Scientist: The surface this nanobody covers is mostly helical, mixing charged patches with hydrophobic ones, and belongs to A-type ATP synthase subunit C from Archaeoglobus fulgidus.

Target: MITMIYKGNRAAWAYIVARTKVMKSRLLKPEDFRKLLNMEFDEIVRYIGETEYKKEIDELGYKFTGPRLLDHALYANLARTYRKLIEVSFGASKFLIMKYLEKWDVWNIINIIRGKMANVQPEVVDDILVPAGERDMDFWKTLLVKDIEEIVKSFEGTPYYEPLSKIGSEDMSKIEDGLYKVYYRELLKLNPSDFAMKLFLDFIKMEIDIRNVKTLLRLKAEDATPDEIMECTIPGGYELTEEELRKLAAMPIDEMIKALEGYWFWNDVQIEGKEVAAVEIEFDKVWIKTISKRASNYPLSILPVLQYIVLKKVEVDNLRVLGWGKYYGLPSEEIERQMVIL

Starting nanobody: QVQLQESGGGLVQAGGSLRLSCTTSGFTFSSYAFSWFRQAPGEEREFVGAISRSGGSTYYADSVKGRFTISRDNAKNTFYLQMNSLKTEDTAVYYCAAKYTYRWYLSPTEYDYWGQGTQVTVSS

The two are predicted to dock like this:
């Protein structure tokens, strides 16, 4: 009889951290992005075809062209990388990695439904699917040919059914918020039974804070009411509790921004003279700096693994912005403003 | 309650001009980036151009650069596509789209809100 148990000791983490360190060494560096910003689209594809993305570029290069080749290769590589991380993990590390990566089911649901609503060809939606959560690629491909009612029925008996059942009666943005609320609520049900679980849950709560401060700033800039703001935020933040969010939401925006200076995520963030999108990128940079520092402070824990998972996604996002921008001829400085490079 | 509605499409001769409008409601216009897309029969929806939230930056696909101009009027909650020197290959259904963050505004799957589309037909 094989018993699966959680193991939170330092020796159990050494293996997955070592594997993750090798994977992290293959991430593109800031100098790689400086080179890429000076390239045309075809040169970018050739450049990344000599990197970690070689397998996907080689396999897809004669089937697809343009931004679709890039999208498909980037997201296929992301999925393969995340599945490899699960494959080489065991015990507590595997459990937490799988729980965290369940967000990719939410990603796939949202993009399939958005594609249906915008009458986007299923093949284009397929380019960006990431089968790294609970469900496999066969499941997602089946959903691509179903109508919205059939898609919703496919989630009966899951916590995701409730927000999905409101399609047609609620804005799609509220459906998306509801899906992420379910994802985070299920994660926050995990009991902080040992130090490894506490590190994971603190990471989740800090991630919620980053998401919520962006929501707060966006909706205050839109003159949303405090009740409307609270509807769009995720419960369970690290410092941005529901009580703190309600107080902030009730303030005039200038007073609120000054109050935000007292929170963990407000480390040299400058809002004055910046568009909201640029401020959101600043919080993404703060998040990456924070998770990197915490991973350094707890090097034999889940934190180096979670750091890698986040950094890999950031790399994919940067390459995607770069490729789409270059393909359509956007100025390089505008493309760079949308990237998160540290 | 968010709505985007295109208008101004129609039939025009090659070399002519059209101005498309996208009227918006149900969100704070100044907080969103806007894009025009187009889709010819049997083809994928393609990016035409975008305007930043502030209106200070505009971006265009190479195929329309120098011929098309995007602008916005925050007082009217409307943004525009001025199309000059039209070619037969510009024939398509034109869609306006909006998203909160402009980081991903080039792929159709990244847009939060879409209009119904307006037909532009350029005859030779």
């Amino acid at each position: 009889m094989i018993t699966m148990i959680y193991k939170g000791n330092r020796a159990a983490w050494a293996y997955i951290v070592a594997r993750t360190k090798v994977m992290k060494s293959r991430l593109l560096k800031p100098e790689d992005f400086r080179k890429l910003l000076n390239m045309e689209f075809d040169e970018i594809v050739r450049y990344i075809g000599e990197t970690e993305y070689k397998k996907e570029i080689d396999e897809l290069g004669y089937k697809f062209t343009g931004p679709r080749l890039l999208d498909h290769a980037l997201y296929a590589n992301l999925a393969r990388t995340y599945r490899k991380l699960i494959e080489v993990s065991f015990g507590a590390s595997k459990f937490l990695i799988m729980k965290y990566l369940e967000k990719w089911d939410v990603w796939n649901i949202i993009n399939i439904i958005r594609g249906k609503m915008a009458n986007v060809q299923p093949e284009v939606v397929d380019d960006i699917l990431v089968p790294a959560g609970e469900r496999d690629m066969d499941f997602w491909k089946t959903l691509l040919v179903k109508d919205i009612e059939e898609i919703v029925k496919s989630f009966e008996g899951t916590p995701y059914y409730e927000p999905l059942s409101k399609i047609g009666s609620e804005d799609m943005s509220k459906i998306e918020d509801g899906l992420y609320k379910v994802y985070y609520r299920e994660l926050l049900k995990l009991n902080p039974s040992d130090f490894a679980m506490k590190l994971f849950l603190d990471f989740i709560k800090m991630e919620i804070d980053i998401r919520n401060v962006k929501t707060l700033l966006r909706l205050k800039a839109e003159d949303a009411t405090p009740d409307e703001i609270m509807e769009c935020t995720i419960p369970g933040g690290y410092e941005l509790t529901e009580e703190e969010l309600r107080k902030l939401a009730a303030m005039p925006i200038d007073e609120m921004i000054k109050a935000l200076e007292g929170y963990w995520f407000w480390n040299d963030v400058q809002i004055e003279g910046k568009e909201v999108a640029a401020v959101e990128i600043e919080f993404d940079k703060v998040w990456i700096k924070t998770i990197s520092k915490r991973a350094s402070n707890y090097p034999l824990s889940i934190l180096p693994v979670l750091q890698y998972i986040v950094l890999k996604k950031v790399e994919v996002d940067n390459l995607r912005v770069l490729g789409w921008g270059k393909y359509y001829g956007l100025p390089s400085e505008e493309i760079e403003r949308q990237m998160v490079i540290l | 309650q968010v709505q985007l509605q295109e208008s101004g499409g129609g039939l025009v001769q090659a070399g002519g001009s059209l101005r498309l409008s996208c009227t918006t409601s149900g969100f704070t216009f100044s907080s969103y980036a806007f894009s025009w897309f187009r889709q010819a029969p049997g083809e994928e929806r393609e990016f035409v151009g975008a305007i930043s939230r502030s209106g200070g930056s505009t971006y265009y696909a190479d195929s329309v650069k120098g011929r098309f101009t995007i602008s916005r009027d925050n007082a009217k909650n409307t943004f525009y596509l001025q199309m000059n020197s039209l070619k037969t290959e510009d024939t398509a259904v034109y869609y306006c789209a909006a998203k909160y963050t402009y980081r991903w505004y080039l792929s159709p799957t990244e847009y939060d809100y879409w209009g119904q589309g307006t037909q532009v037909t350029v005859s030779s």

Colleague: Every structure and binding outcome here comes from prediction rather than measurement.

Scientist: What do the binder mutations S57->R, Y105->L and L106->T do?

Colleague: S57 grazes target R337, Y105 lacks steady contacts, and L106 rests on target W324. The variant scores level with the start, which stays. The pose shifts: R57 pairs with target E334, L105 nestles among target V321, L330 and I335, and T106 hydrogen-bonds to target R320. Losses elsewhere may offset these gains.

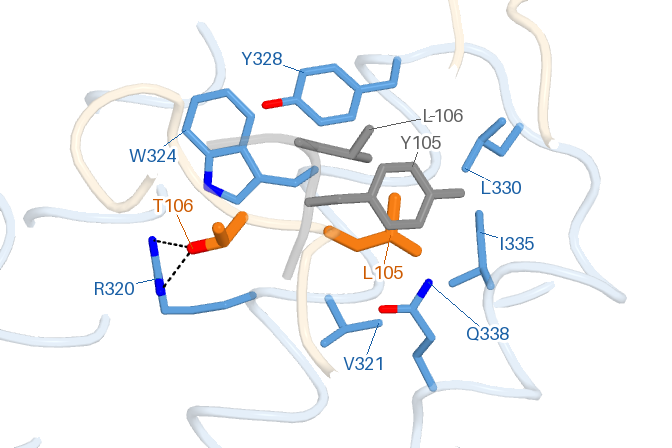
Y105->L and L106->T (old side chains gray, new orange) near target R320, W324 and L330 (blue). In every panel, a dashed line is a polar contact in that particular model; the text counts only contacts that most of the models share.

Scientist: And T28->N?

Colleague: T28, in CDR1, leans on target E222. The mutation is predicted to weaken binding and is dropped. No reliable pose emerges to explain why.

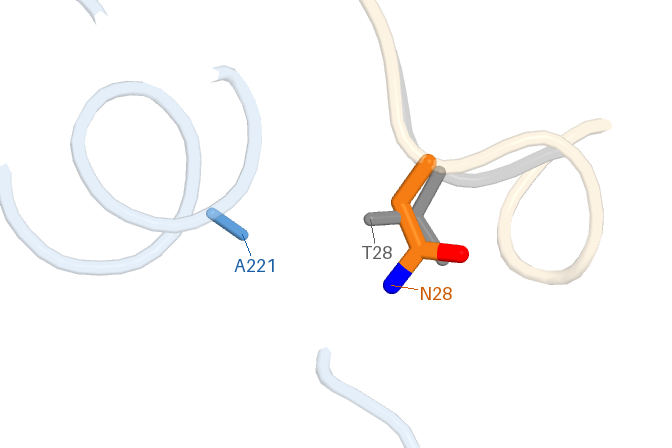
T28->N near target A221, with the old binder overlaid on the new pose.

Scientist: What about F27->R with T109->V?

Colleague: F27 has no steady partner; T109, in CDR3, touches target I128 and bonds through its backbone to target R114. This variant scores far above the start and becomes the current lead. R27 forms a salt bridge with target E222, while V109 keeps both contacts and adds target V125. Charge pairing, hydrophobic packing or both may be responsible.

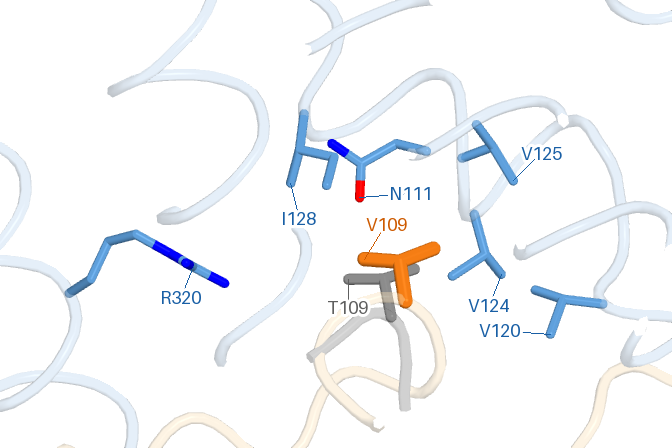
T109->V near target V125 and I128.

Scientist: Suppose we make R53->S, S57->R and V109->T.

Colleague: R53 lies against target E275 and A277, S57 is unengaged, and V109 meets target V125 and I128. The variant is predicted to bind far more weakly and is discarded. S53 hydrogen-bonds to target E275, R57 pairs with target E334, and T109 sits against target V124, V125 and I128. Its hydroxyl may suit that greasy patch poorly.

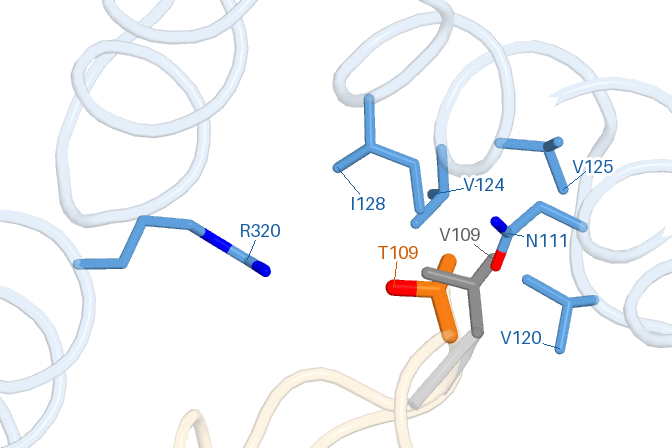
V109->T near target V124, V125 and I128.

Scientist: How about R53->M, Y100->D, R103->N, Y105->D and L106->V?

Colleague: In order, the old residues touch target E275, R218, D284, V321 and W324, among others. The combination is far inferior by the score, so the current lead stands. The pose is uncertain, but losing aromatic bulk and R103's salt bridges could plausibly hurt.

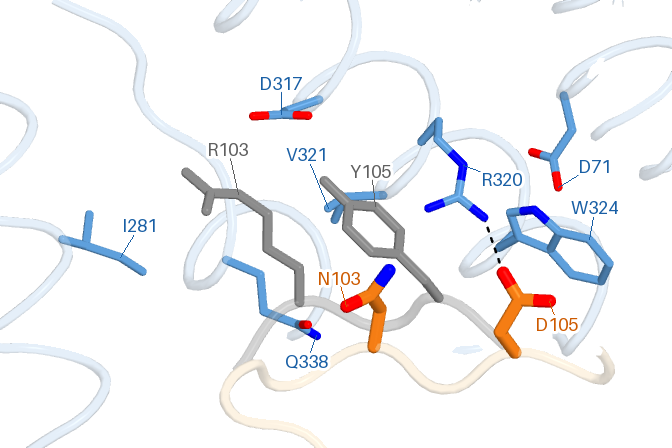
R103->N and Y105->D near target D317, V321 and Q338.

Scientist: And T101->R, R103->Y and W104->M?

Colleague: T101 brushes target E280, R103 pairs with target E280 and D284, and W104 covers target W324 and L330. This scores far below the current lead and is dropped. R101 takes over target D284, Y103 lodges by target V321, and M104 meets target Y328. The pose shifts and binder R27 loses its salt bridge, a possible cost.

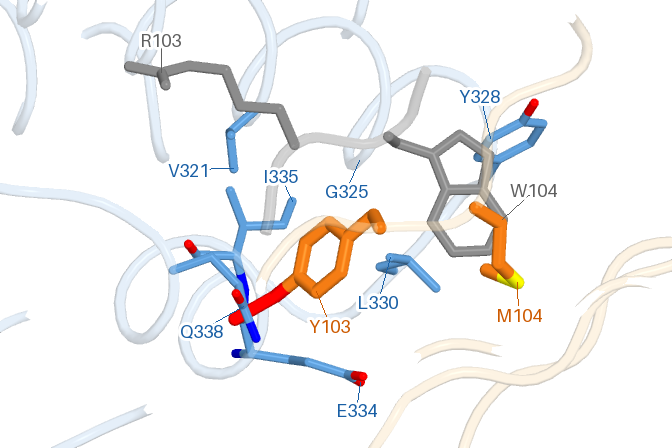
R103->Y and W104->M near target V321 and Y328, with the old binder overlaid on the new pose.

Scientist: What of R53->S, S57->R, Y105->L, L106->V and V109->I?

Colleague: R53 touches target E275, S57 is free, Y105 meets target D317, R320 and V321, L106 meets target W324 and Y328, and V109 meets target V125 and I128. Predicted to bind more tightly, this becomes the current lead. S53 largely lets go, while R57 bridges target E275 and E334. L105 fills the hollow around target V321, L330 and I335, V106's backbone bonds to target Y328, and I109 adds target V124. Fuller hydrophobic packing may help, though several of these mutations appeared earlier without a gain.

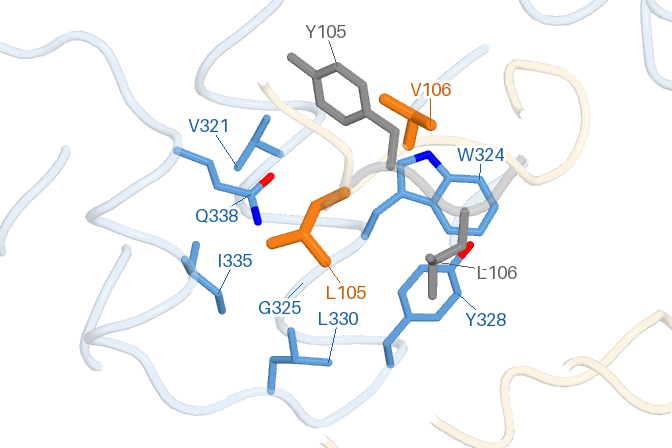
Y105->L and L106->V near target V321, Y328 and I335.

Scientist: How does R103->H with I109->V fare?

Colleague: R103 now hydrogen-bonds to target N318 and Q338; I109 contacts target V124, V125 and I128. The pair is probably inferior by the score and is not kept. V109 retains those partners but H103 hardly reaches the target, making histidine the likelier liability.

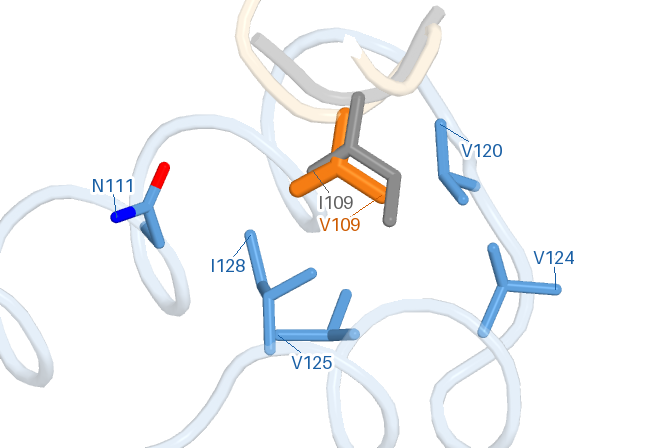
I109->V near target V124, V125 and I128.

Scientist: And F29->L with T101->V?

Colleague: F29 makes no lasting contact, and T101 touches target A277. The pair is predicted to be harmless, but is not adopted. L29 stays unengaged and the similarly sized V101 keeps the same partner, which may explain the tie.

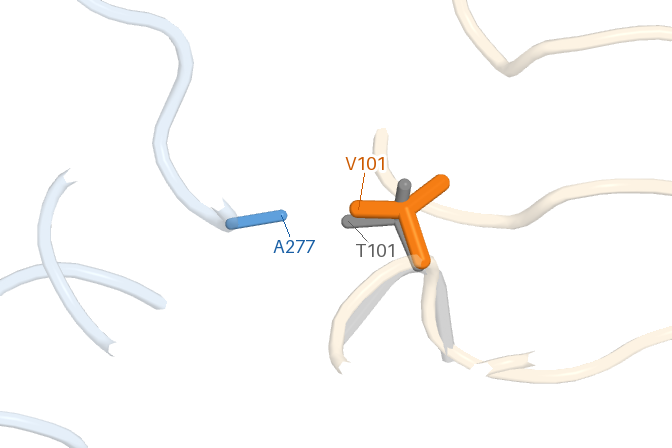
T101->V beside target A277.

Scientist: What about L105->F with I109->V?

Colleague: L105 occupies its hollow and I109 its greasy patch. The variant scores alongside the current lead, which remains. F105 gains target W324 but loses target I335, and V109 still covers the patch. Both sites seem to tolerate some variation in hydrophobic size.

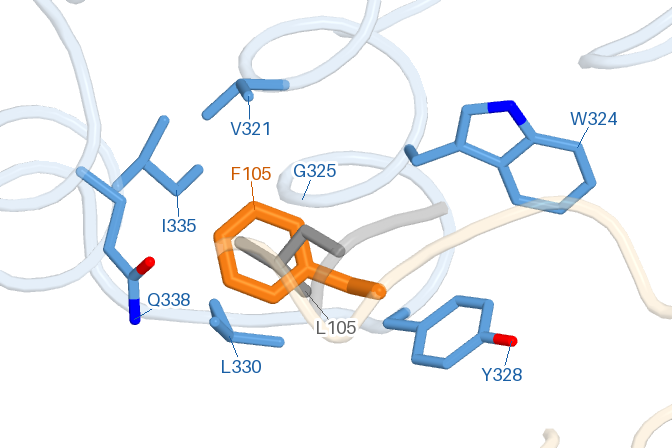
L105->F near target V321, W324 and L330.

Scientist: Suppose we make S30->K, S31->T and V106->T.

Colleague: S30 bonds to the backbone of target A221, S31 skims target A221 and E222, and V106's backbone bonds to target Y328. The variant is slightly superior by the score and becomes the current lead. K30 pairs with target D223, T31 hydrogen-bonds to target E222, and T106 keeps the backbone bond. The new CDR1 contacts may supply the small gain.

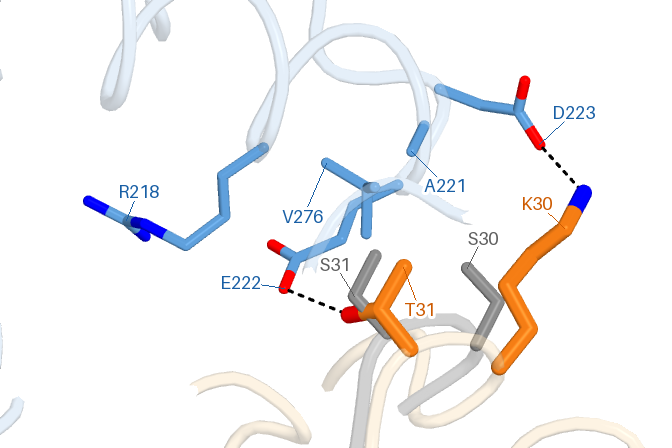
S31->T and S30->K near target E222 and D223.

Scientist: And F29->L, K30->S and T101->V?

Colleague: F29 is unengaged, K30 pairs with target D223, and T101 touches target A277. Predicted binding hardly moves, so the current lead stays. L29 and V101 behave like their predecessors, while S30 gives up the salt bridge, suggesting it is dispensable.

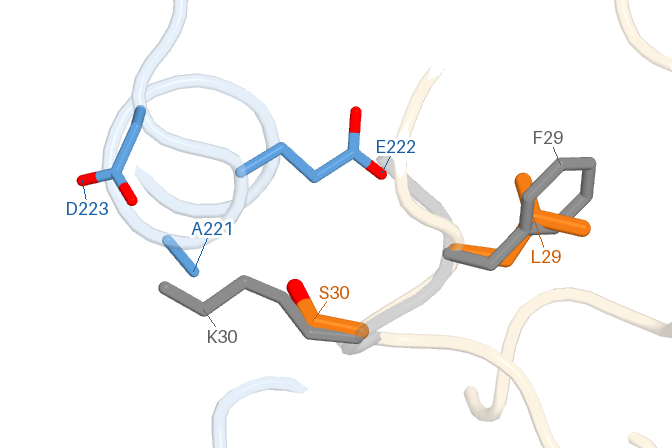
K30->S and F29->L with target A221, E222 and D223.

Scientist: What of K30->S, T31->S and S53->H?

Colleague: K30 and T31 engage target D223 and E222, and S53 grazes target E275. The variant scores about the same and is set aside. Both new serines make only glancing contact, but H53 hydrogen-bonds to target E275, perhaps compensating.

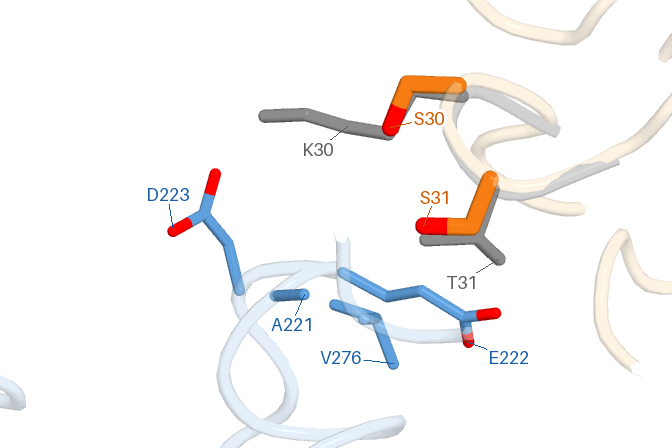
T31->S and K30->S near target E222 and D223.

Scientist: How about Y59->H with P108->D?

Colleague: Y59 lies on target L330, P331 and E334, and P108 on target W324. These are predicted to be harmless, without displacing the current lead. H59 keeps the packing but not the hydrogen bond to target E334, and D108 only skims target Y328. New contacts from binder S53 and R57 may balance the losses.

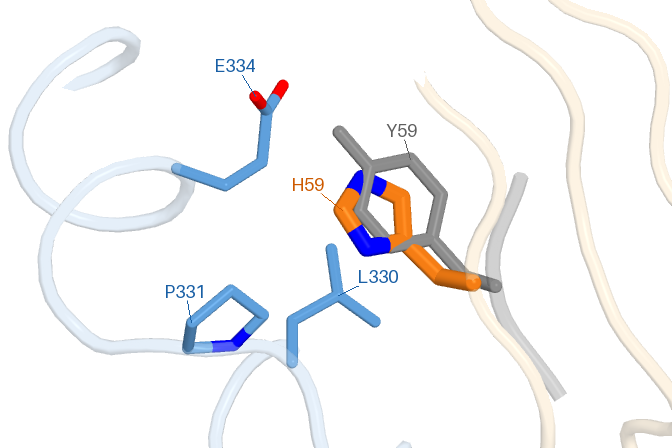
Y59->H near target L330, P331 and E334.

Scientist: Which design is best overall?

Colleague: The one carrying F27->R, S30->K, S31->T, R53->S, S57->R, Y105->L, L106->T and T109->I. Its modelled interface is confident, and it is predicted to bind far more tightly than the start.

Final nanobody: QVQLQESGGGLVQAGGSLRLSCTTSGRTFKTYAFSWFRQAPGEEREFVGAISSSGGRTYYADSVKGRFTISRDNAKNTFYLQMNSLKTEDTAVYYCAAKYTYRWLTSPIEYDYWGQGTQVTVSS

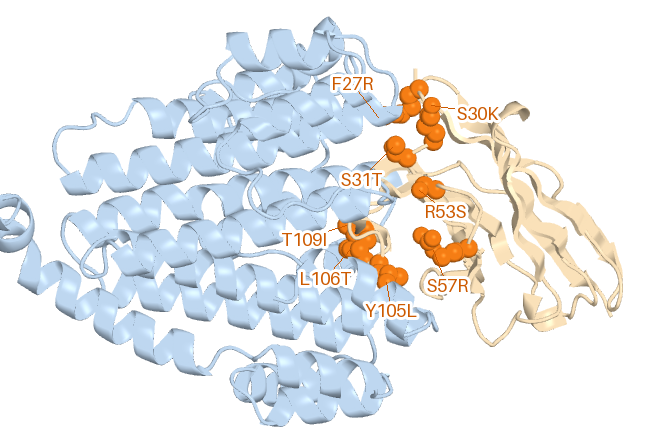
The final complex, with the target pale blue, the binder pale orange and mutated side chains as orange spheres.

Scientist: So what does this target want from a binder?

Colleague: The predictions favor a hydrophobic CDR3 core: valine or isoleucine at 109 against target V125 and I128, and leucine or phenylalanine at 105 beside target V321 and L330. Around it, they favor arginines at binder 27 and 57 facing target glutamates, and keeping binder Y100, R103 and W104. Most of this is inferred from combined mutations. Binder positions 29, 30, 59 and 108 look permissive. Avoid asparagine at 28 and, more tentatively, a polar residue at 109, aspartates at 100 and 105, or replacing the long, hydrogen-bonding arginine at 103.